Antibody mutations at the surface of chloroplast initiation factor IF-1

An asparagine on a short loop of the target met three antibody side chains at once, drawn from both variable domains. That target was the S1-like domain of chloroplast translation initiation factor IF-1 from Mesembryanthemum crystallinum, and the binder was an antibody Fv. All structures and binding effects described here were computed predictions, not experimental findings.

Target sequence: GGSPSVQEQKWIHEGVITESLPNGMFWVKLDNCEDLVLGYISGRIRRSFIRVLPGDRVKIEVSRYDSTRGRITYRLR

Starting design: VH: QVQLVQSGAEVKKPGASVKVSCKASGYTSGVQNDNWVRQAPGQGLEWMGDIVPDFDSIQYDKKFQGRVTMTRDTSISTAYMELSRLRSDDTAVYYCARYLVSRYTRSVDNVWGQGTTVTVSS VL: DIQMTQSPSFLSASVGDRVTITCRASQGIYKGLAWYQQKPEKAPKRLIYAASTLDSGVPSRFSGSGSGTEFTLTISSLQPEDFATYYCQQETYGPYTFGQGTKLEIK

Computed backbone of the complex, before any changes:
């Protein structure tokens, strides 16, 4: 029979936005490594009129299954 | 090198629907975001909406909200735009445009399909 | 929605001329501005993104500048193949609206 779905595990990281990209995407440099992660702003940030810019610090939820992308959930600065 | 090939021209009556396809040829490993843009005869470019599949995000211009549906079938690298309840002022060339974001090279490429002419006439 | 207004709507110039096209946003968009060239019966081609970053393969006579609400596209020495319509598009806040276009005619 069918298996229960595996709950996606997300890791919350902090980082700095280094570059804005089209369609609400950004490059984010994580604090804990040299890796850049492709971030997308969450609907909550979009609805709150909060703008994220290069240089801003953010929280980003990164998937365990694809650590090269994540969802930006909070602006820290 | 990625190319976008759109489905052929369509002639429709008012009230009908049209579904335009946009197939990417060539392989990419990066994030691919589709934008749909139309251009009525003799007029400028009009953004209709986008789909960002990697983040499950779809956004439509309010002018088309309720009449447009954008989808992507990643298994065949094809995007679709369906516009319902067509009116004569929907006569236009419909373009798909794809942003390709490489997480390896950091490039942000912008590729357009050749356009699909949709004519709505009684 | 953010309105994008281009100026001028039409421009006639000679080969070798320096041409400037402006684009004004109804509210601040930072540097989220792209420029496109469209020739008759062809799809648009992006020339510049992020206000000033030149796309690969685009001749260096094209340049862009600006931030906030006011942006310019400059062609430093107009060539015959530059006959086209030019559009700006803001890419900061959805919907990602285009300007109305500037038709450039070569004398």
């Amino acid at each position: 029979g069918g298996s229960p779905s595996v709950q996606e595990q997300k890791w919350i990281h902090e980082g700095v936005i280094t570059e804005s990209l089209p369609n609400g995407m950004f490059w984010v440099k994580l604090d804990n490594c040299e890796d850049l992660v492709l971030g997308y702003i969450s609907g909550r940030i979009r609805r709150s009129f909060i703008r994220v810019l290069p240089g801003d610090r953010v929280k980003i939820e990164v998937s365990r299954y694809d650590s090269t992308r994540g969802r930006i959930t909070y602006r820290l600065r | 090198q990625v190319q976008l090939v759109q489905s052929g021209a369509e002639v429709k009556k008012p009230g009908a629907s049209v579904k335009v396809s946009c197939k990417a040829s060539g392989y990419t490993s990066g994030v691919q975001n589709d934008n749909w843009v139309r251009q009525a005869p003799g007029q400028g470019l009009e953004w209709m909406g986008d789909i960002v599949p990697d983040f499950d995000s779809i956004q439509y211009d309010k002018k088309f909200q309720g009449r447009v549906t954008m989808t992507r079938d990643t298994s065949i690298s094809t995007a679709y735009m369906e516009l319902s309840r067509l009116r004569s002022d929907d006569t236009a060339v419909y373009y798909c445009a794809r942003y390709l974001v490489s997480r390896y090279t950091r490039s942000v490429d912008n590729v357009w399909g050749q356009g699909t002419t949709v004519t709505v006439s009684s | 929605d953010i309105q994008m207004t281009q100026s001028p709507s039409f421009l006639s110039a000679s080969v070798g001329d320096r041409v400037t096209i402006t684009c004004r946003a109804s509210q601040g968009i930072y540097k989220g501005l792209a420029w496109y060239q469209q020739k008759p019966e062809k799809a648009p081609k992006r020339l510049i993104y992020a206000a000033s970053t030149l796309d690969s393969g685009v001749p260096s006579r094209f340049s862009g500048s600006g931030s906030g609400t006011e942006f310019t596209l400059t062609i430093s020495s107009l060539q015959p193949e530059d006959f086209a319509t030019y559009y700006c598009q803001q890419e900061t806040y959805g919907p990602y609206t285009f300007g109305q276009g500037t038709k450039l005619e070569i004398k």

Residues were numbered sequentially along each chain. The asparagine, target Asn23, initially hydrogen-bonded to heavy-chain Asn35 and Asp50 and lay against light-chain Tyr96. Each design was made from the best so far, called the template, and its mutations were kept only if it ranked higher.

Mutating heavy-chain arginine 103 to tryptophan was predicted to make little difference to binding. In CDR-H3, the arginine had rested on target Trp27 and Thr68. The indole kept both and also reached Leu36, Val37 and Leu38, but covering more hydrophobic surface brought no evident benefit.

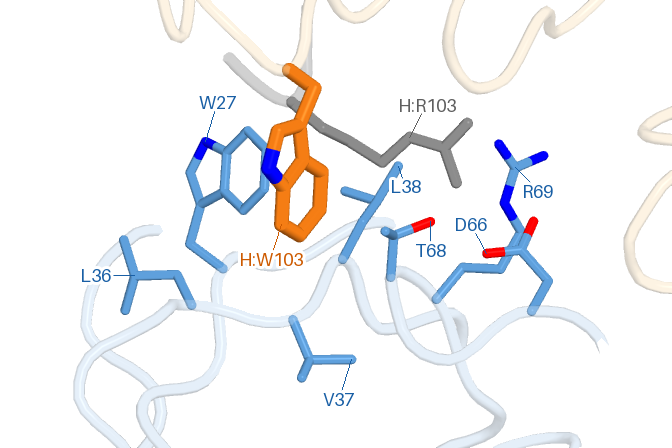
Heavy-chain arginine 103 to tryptophan near target Trp27, Leu38 and Thr68, with the old side chain gray, the new orange and target residues blue. In every panel, a dashed line is a polar contact in that particular model; the discussion ignores those that don't recur across predictions.

For heavy-chain asparagine 33 to glutamate, with light-chain glycine 32 to leucine and proline 95 to serine, the prediction was probably weaker binding. Glu33 hydrogen-bonded to target Asn23, previously only grazed from there, and Leu32 reached target Ser20 and Leu21; position 95 made no lasting contact. Heavy-chain Asn35 and Asp50 lost their bonds to Asn23, possibly a poor exchange.

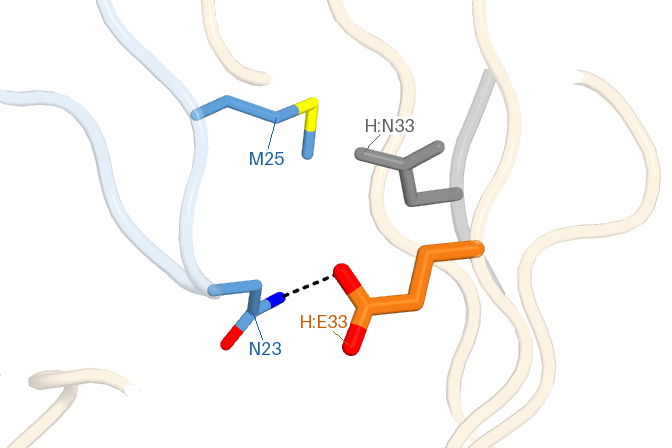
Heavy-chain asparagine 33 to glutamate beside target Asn23 and Met25.

Next to the template, a design with heavy-chain valine 31 to isoleucine and aspartate 54 to tyrosine, plus light-chain tyrosine 93 to tryptophan, was predicted to bind slightly better. In CDR-H1, the longer Ile31 kept target Leu38 and added Arg69. Tyr54 lay against Arg69 without the former salt bridge, while Trp93 stayed on target Arg51. No single mutation could be credited, and all three entered the template.

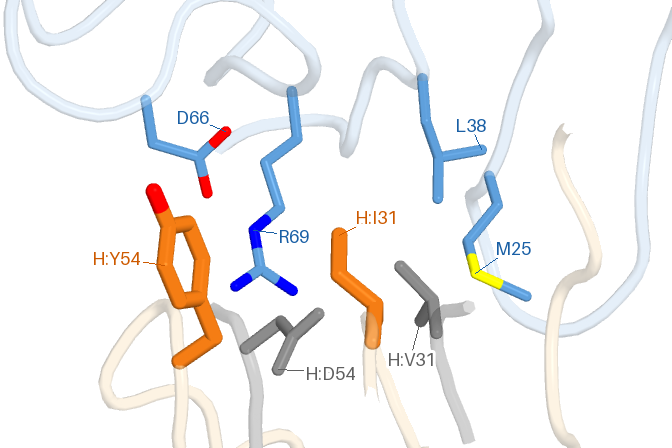
Heavy-chain valine 31 to isoleucine and aspartate 54 to tyrosine near target Leu38 and Arg69.

Judged against this template, heavy-chain valine 52 to histidine with glutamine 59 to aspartate left predicted binding about the same. Both CDR-H2 positions kept their partners, His52 adding a hydrogen bond to target Tyr40 and Asp59 a salt bridge to target Arg46. Lost hydrogen bonds from heavy-chain Ser57 and Phe55 to target Tyr40 and Arg71 may have offset these gains.

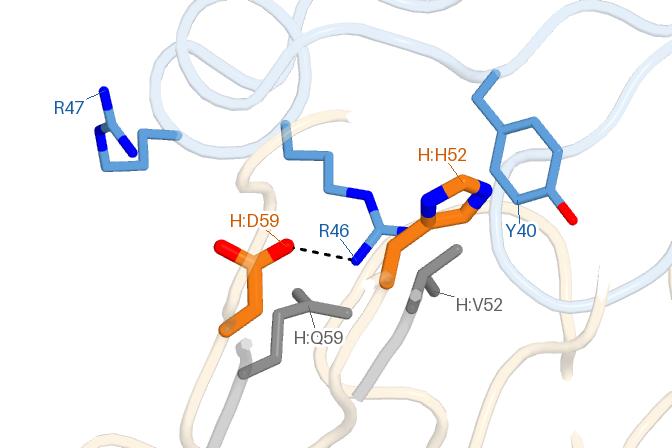
Heavy-chain valine 52 to histidine and glutamine 59 to aspartate near target Tyr40 and Arg46.

With heavy-chain arginine 103 to proline and light-chain tryptophan 93 to tyrosine, binding was expected to decrease. Pro103 still touched target Trp27 and Thr68, and Tyr93 still touched target Arg51, so their contacts explained little. Elsewhere, light-chain Glu91 lost a backbone hydrogen bond with target Asn23.

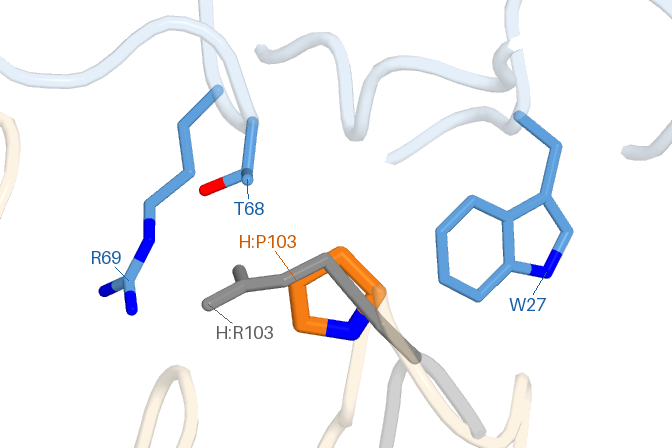
Heavy-chain arginine 103 to proline beside target Trp27 and Thr68.

Light-chain tryptophan 93 to tyrosine alone was predicted to make essentially no difference. Either ring could lie against target Arg51. This pointed to the proline as the liability in the preceding design, perhaps because it restricted the CDR-H3 backbone.

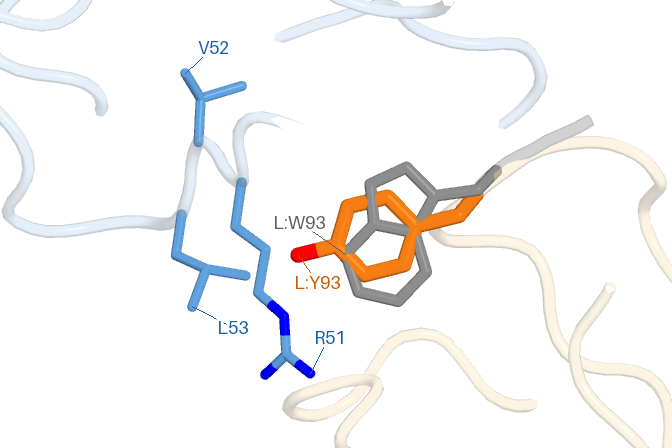
Light-chain tryptophan 93 to tyrosine beside target Arg51.

For heavy-chain valine 52 to asparagine with arginine 103 to proline, the model indicated impaired binding. Asn52 retained valine's contact with target Tyr40, and Pro103 retained target Trp27 and Thr68, while heavy-chain Val108 left target Leu21. The result fitted a cost for proline, although the asparagine's share was unresolved.

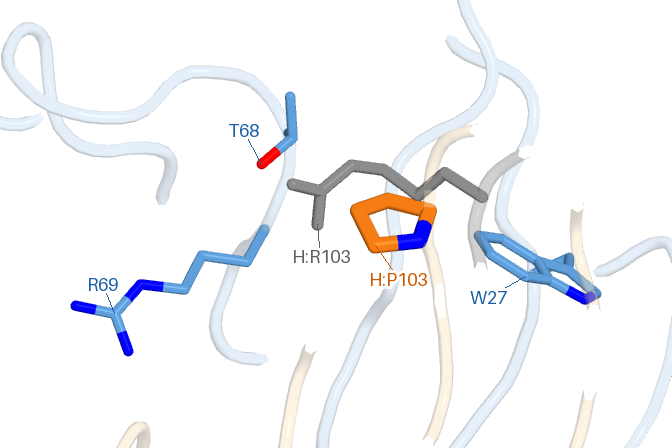
Heavy-chain arginine 103 to proline near target Trp27, Thr68 and Arg69.

Compared with the template, the light-chain tryptophan 93 to aspartate design bound slightly better in the model. This CDR-L3 position remained against target Arg51 and now formed a salt bridge with it. Complementary charge plausibly outweighed the loss of the ring, and Asp93 joined the template.

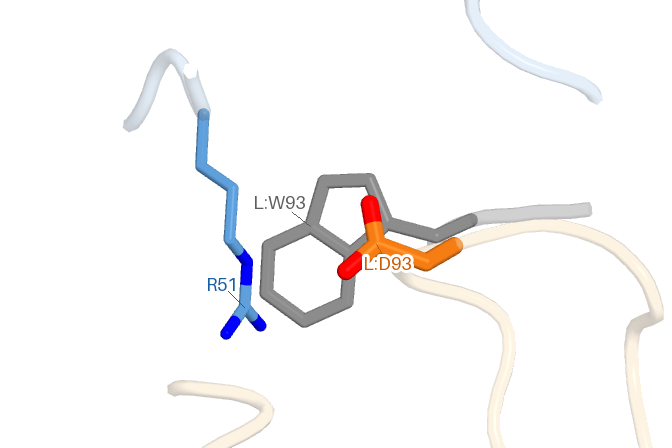
Light-chain tryptophan 93 to aspartate beside target Arg51.

Against that template, heavy-chain valine 101 to tryptophan with arginine 106 to serine greatly diminished predicted binding. Valine had only brushed target Leu21, Met25 and Trp27, whereas tryptophan pressed on Leu21, Pro22, Met25 and Leu38. Serine gave up arginine's contact with target Leu36 and scarcely reached Trp27. Crowding at one position, lost reach at the other, or both could have been responsible.

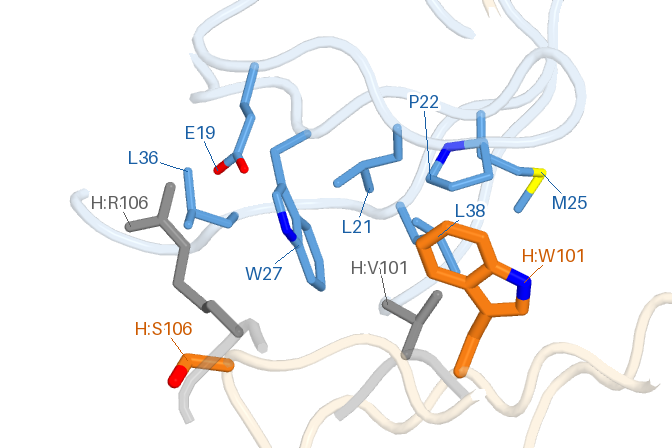
Heavy-chain valine 101 to tryptophan and arginine 106 to serine near target Leu21, Met25, Trp27 and Leu36.

After heavy-chain serine 57 to tyrosine and serine 102 to methionine, binding was expected to fall. Tyr57 lay against target Tyr40 and Arg46 but lacked serine's hydrogen bond to Tyr40, suggesting that a small polar group fitted better. Position 102 only skimmed target Trp27 with either side chain.

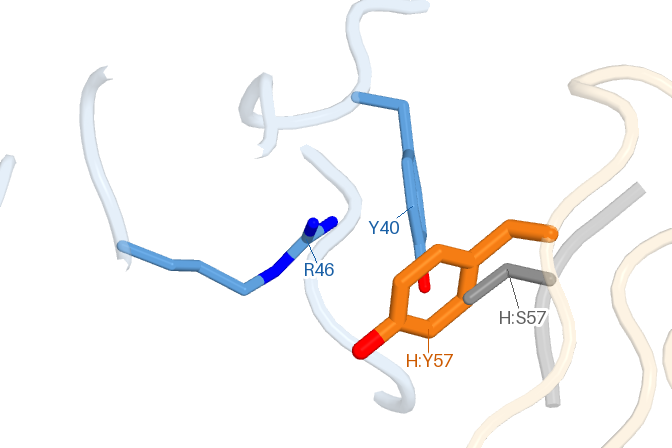
Heavy-chain serine 57 to tyrosine beside target Tyr40 and Arg46.

Heavy-chain valine 52 to glutamate was predicted to leave binding much as it was. Glutamate kept the contact with target Tyr40 and lost that with Asn23, while heavy-chain Asn33 gained a hydrogen bond to Tyr40. The position seemed to tolerate a charge without profiting from it.

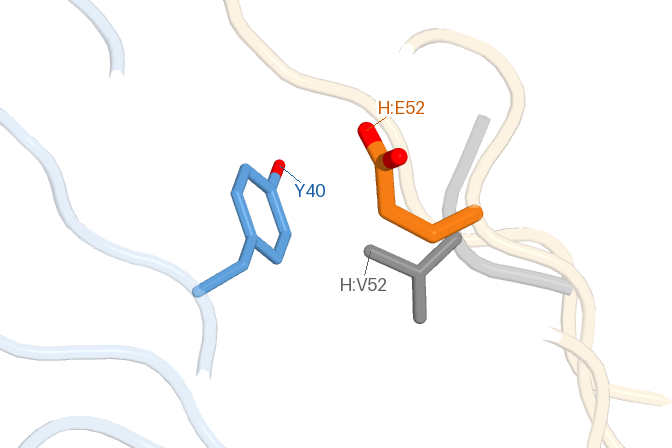
Heavy-chain valine 52 to glutamate beside target Tyr40, with the old binder overlaid on the new pose.

For light-chain aspartate 93 to tyrosine with glycine 94 to isoleucine, the model gave improved binding. Tyr93 traded the salt bridge with target Arg51 for contacts with Ser48 and Phe49. Where glycine had made no lasting contact, Ile94 lay against target Arg46 and Arg47 and formed a backbone-to-backbone hydrogen bond with Arg46. Heavy-chain Asp50 and Gln59 also gained polar bonds to those arginines. Engaging this target helix plausibly helped, and both mutations entered the template.

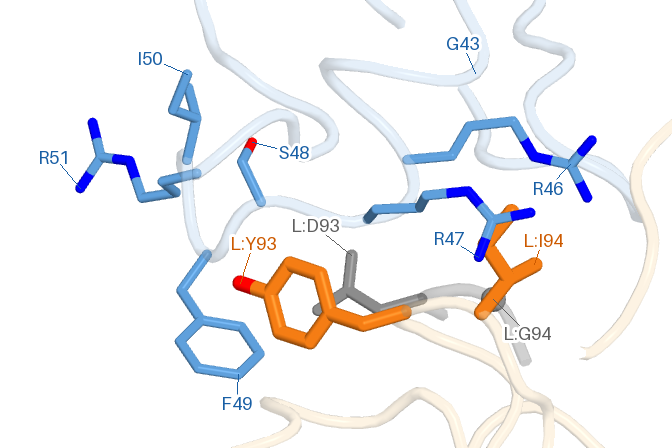
Light-chain aspartate 93 to tyrosine and glycine 94 to isoleucine near target Arg46, Arg47, Phe49 and Arg51.

Judged against the updated template, heavy-chain serine 57 to phenylalanine with light-chain tyrosine 30 to valine sharply reduced predicted binding. Phe57 left target Tyr40, and the hydrogen bond there, for Ile41, Ser42 and Arg71. In CDR-L1, the shorter Val30 kept target Leu53 but lost Arg51. Either loss could have mattered.

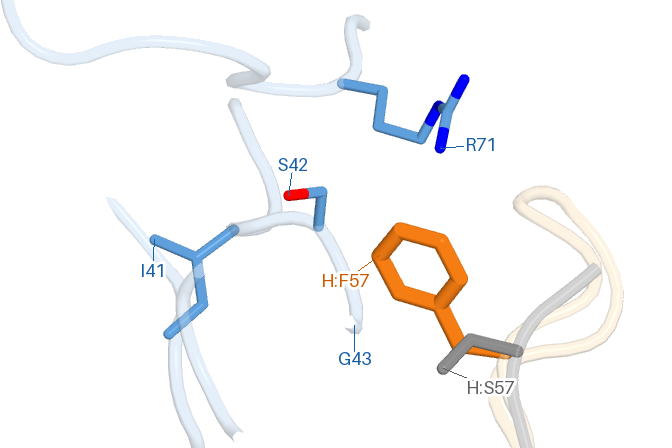
Heavy-chain serine 57 to phenylalanine near target Ile41, Ser42 and Arg71, with the old binder overlaid on the new pose.

With heavy-chain asparagine 33 to serine and arginine 103 to proline, plus light-chain isoleucine 94 to glycine, binding was expected to drop steeply. Position 33 switched from target Met25 to a hydrogen bond with Asn23. Proline lost arginine's hydrogen bond to the target Thr68 backbone, and glycine released target Arg46 and Arg47. The binder shifted on the target, perhaps because two separate anchors had loosened together.

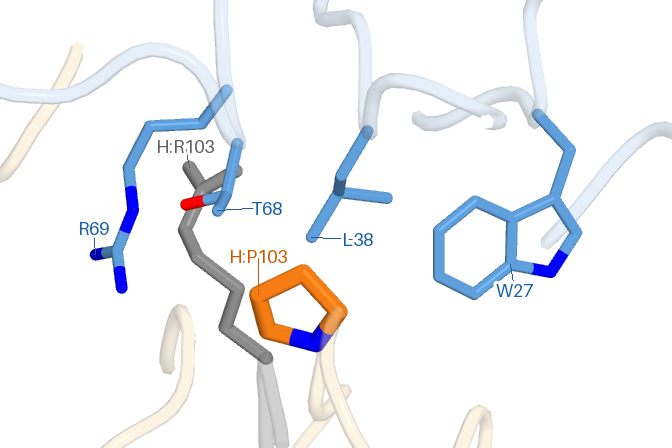
Heavy-chain arginine 103 to proline near target Trp27 and Thr68, with the old binder overlaid on the new pose.

Heavy-chain isoleucine 31 to valine with light-chain isoleucine 94 to valine was predicted to impair binding severely. Val31 kept target Leu38 but lost Met25, while Val94 preserved isoleucine's contacts with target Arg46 and Arg47. Heavy-chain Gln59 and Arg103 lost hydrogen bonds to target Arg47 and Thr68. These modest differences did not fully explain so large an effect.

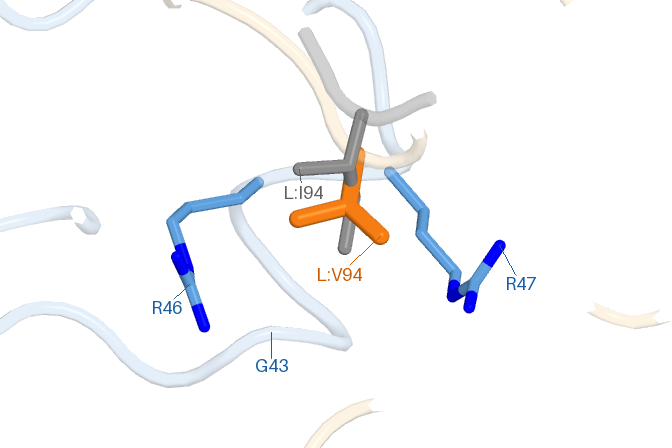
Light-chain isoleucine 94 to valine beside target Arg46 and Arg47.

For heavy-chain tyrosine 54 to aspartate with light-chain tyrosine 93 to methionine, the computed outcome was weaker binding. Asp54 kept a backbone hydrogen bond to target Arg69 but lost the ring's packing against Leu38 and Arg69 and its hydrogen bond to Thr68. Met93 retained target Ser48 and Phe49 and added Arg47. The direct losses lay at position 54, though neither mutation was tested alone.

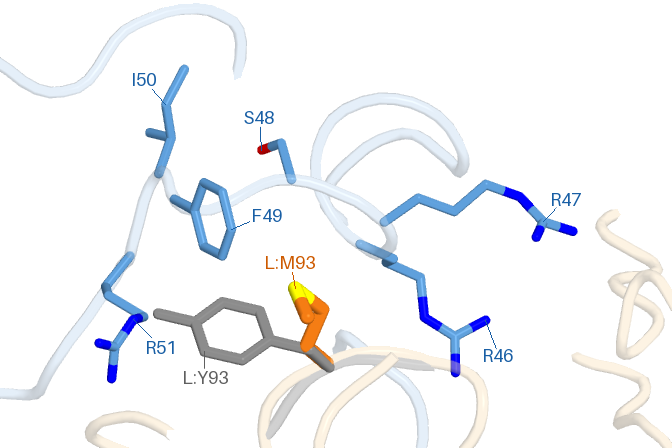
Light-chain tyrosine 93 to methionine near target Arg47, Ser48 and Phe49.

Next to the template, the design with heavy-chain tyrosine 99 to leucine and serine 102 to aspartate was predicted to bind worse. Leu99 kept target Pro22 and added Met25, while Asp102, like serine, hardly reached target Trp27. Heavy-chain Ile31 lost target Met25 and Leu38, suggesting that the disturbance had spread to CDR-H1.

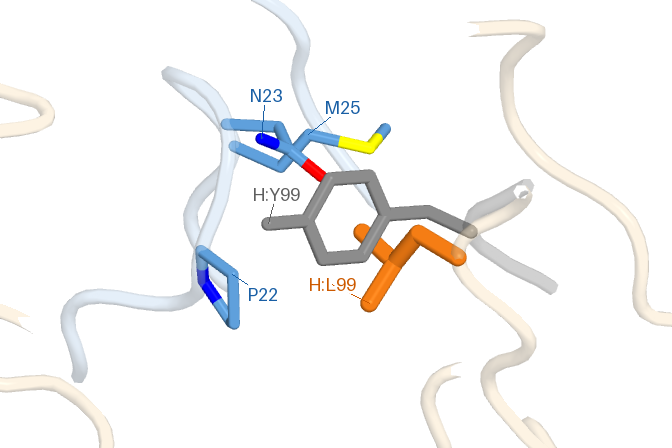
Heavy-chain tyrosine 99 to leucine near target Pro22 and Met25, with the old binder overlaid on the new pose.

Relative to the template, light-chain glutamate 91 to asparagine diminished modelled binding. Glutamate had no stable contact in this template, whereas asparagine touched target Pro22 and made a backbone-to-backbone hydrogen bond with Asn23. However, heavy-chain Asp50 lost its hydrogen bond to Asn23, and heavy-chain Ile31 and Asn33 left target Met25. The new contacts may have displaced more useful ones.

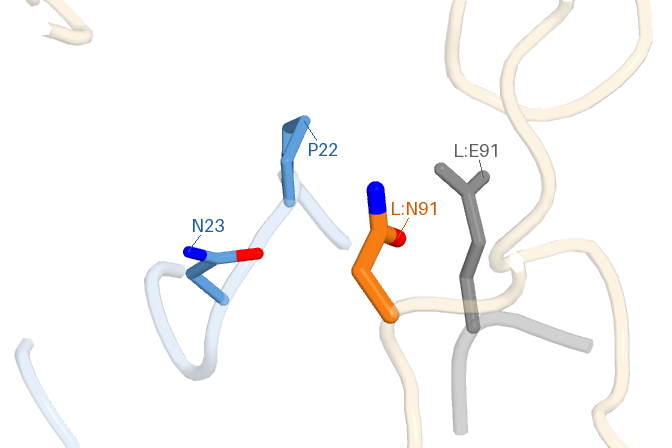
Light-chain glutamate 91 to asparagine beside target Pro22 and Asn23.

With heavy-chain tyrosine 99 to tryptophan and light-chain isoleucine 94 to aspartate, binding was expected to decrease greatly. Position 99 moved from target Pro22 to Asn23. Asp94 formed a salt bridge with target Arg46 but lost isoleucine's packing and backbone bond. Heavy-chain Asp50 lost its own bridge to Arg46, so the added charge apparently just replaced an existing partner.

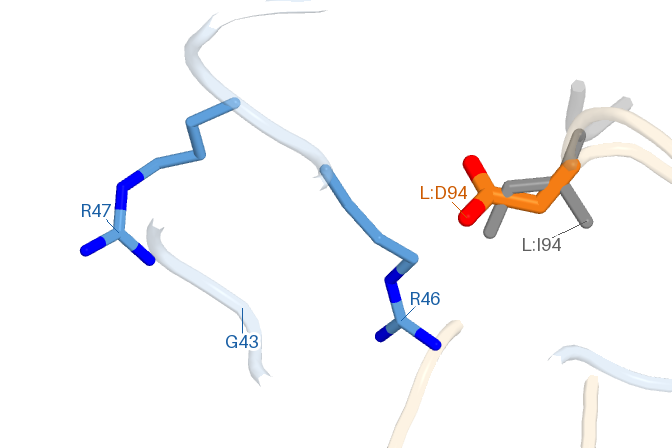
Light-chain isoleucine 94 to aspartate beside target Arg46 and Arg47.

The best design overall was the template that introduced light-chain Ile94. It differed from the start by heavy-chain valine 31 to isoleucine and aspartate 54 to tyrosine, and light-chain glycine 94 to isoleucine; light-chain position 93 had returned to tyrosine. It was predicted to bind far better than the start, with moderate confidence in the modelled interface.

Final design: VH: QVQLVQSGAEVKKPGASVKVSCKASGYTSGIQNDNWVRQAPGQGLEWMGDIVPYFDSIQYDKKFQGRVTMTRDTSISTAYMELSRLRSDDTAVYYCARYLVSRYTRSVDNVWGQGTTVTVSS VL: DIQMTQSPSFLSASVGDRVTITCRASQGIYKGLAWYQQKPEKAPKRLIYAASTLDSGVPSRFSGSGSGTEFTLTISSLQPEDFATYYCQQETYIPYTFGQGTKLEIK

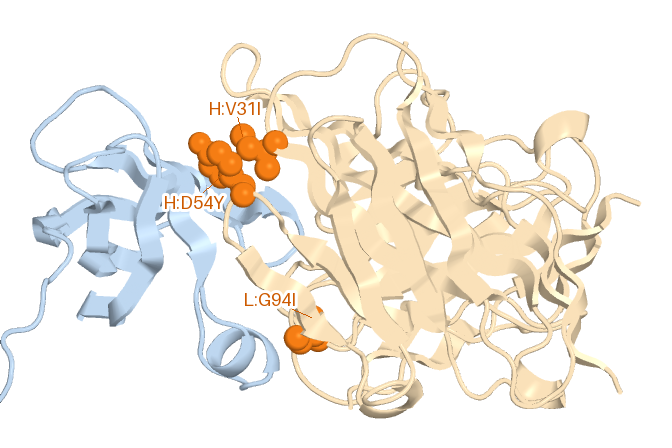
The whole final complex, with the target pale blue, the binder pale orange and side chains that differ from the start as orange spheres.

Taken together, the predictions favored isoleucine at light-chain 94 against target Arg46 and Arg47, with light-chain tyrosines at 93 and 30 covering target Phe49 and Arg51. On the heavy chain, they favored Ile31 and Tyr54 over the patch formed by target Met25, Leu38 and Arg69, a small hydrogen-bonding Ser57 beside target Tyr40, and Tyr99 on target Pro22. The preferred heavy chain also kept a compact Val101, long arginines at 103 and 106 near target Trp27 and Leu36, and polar Asn35 and Asp50 bonded to target Asn23. Most of these preferences were inferred from combined mutations.

The predictions disfavored designs with proline at heavy-chain 103, aromatic rings at heavy-chain 57, smaller or charged replacements for light-chain Ile94, or disrupted hydrogen bonds around target Asn23. Added bulk or an extra salt bridge was no guarantee of better predicted binding, especially when established contacts were lost in exchange.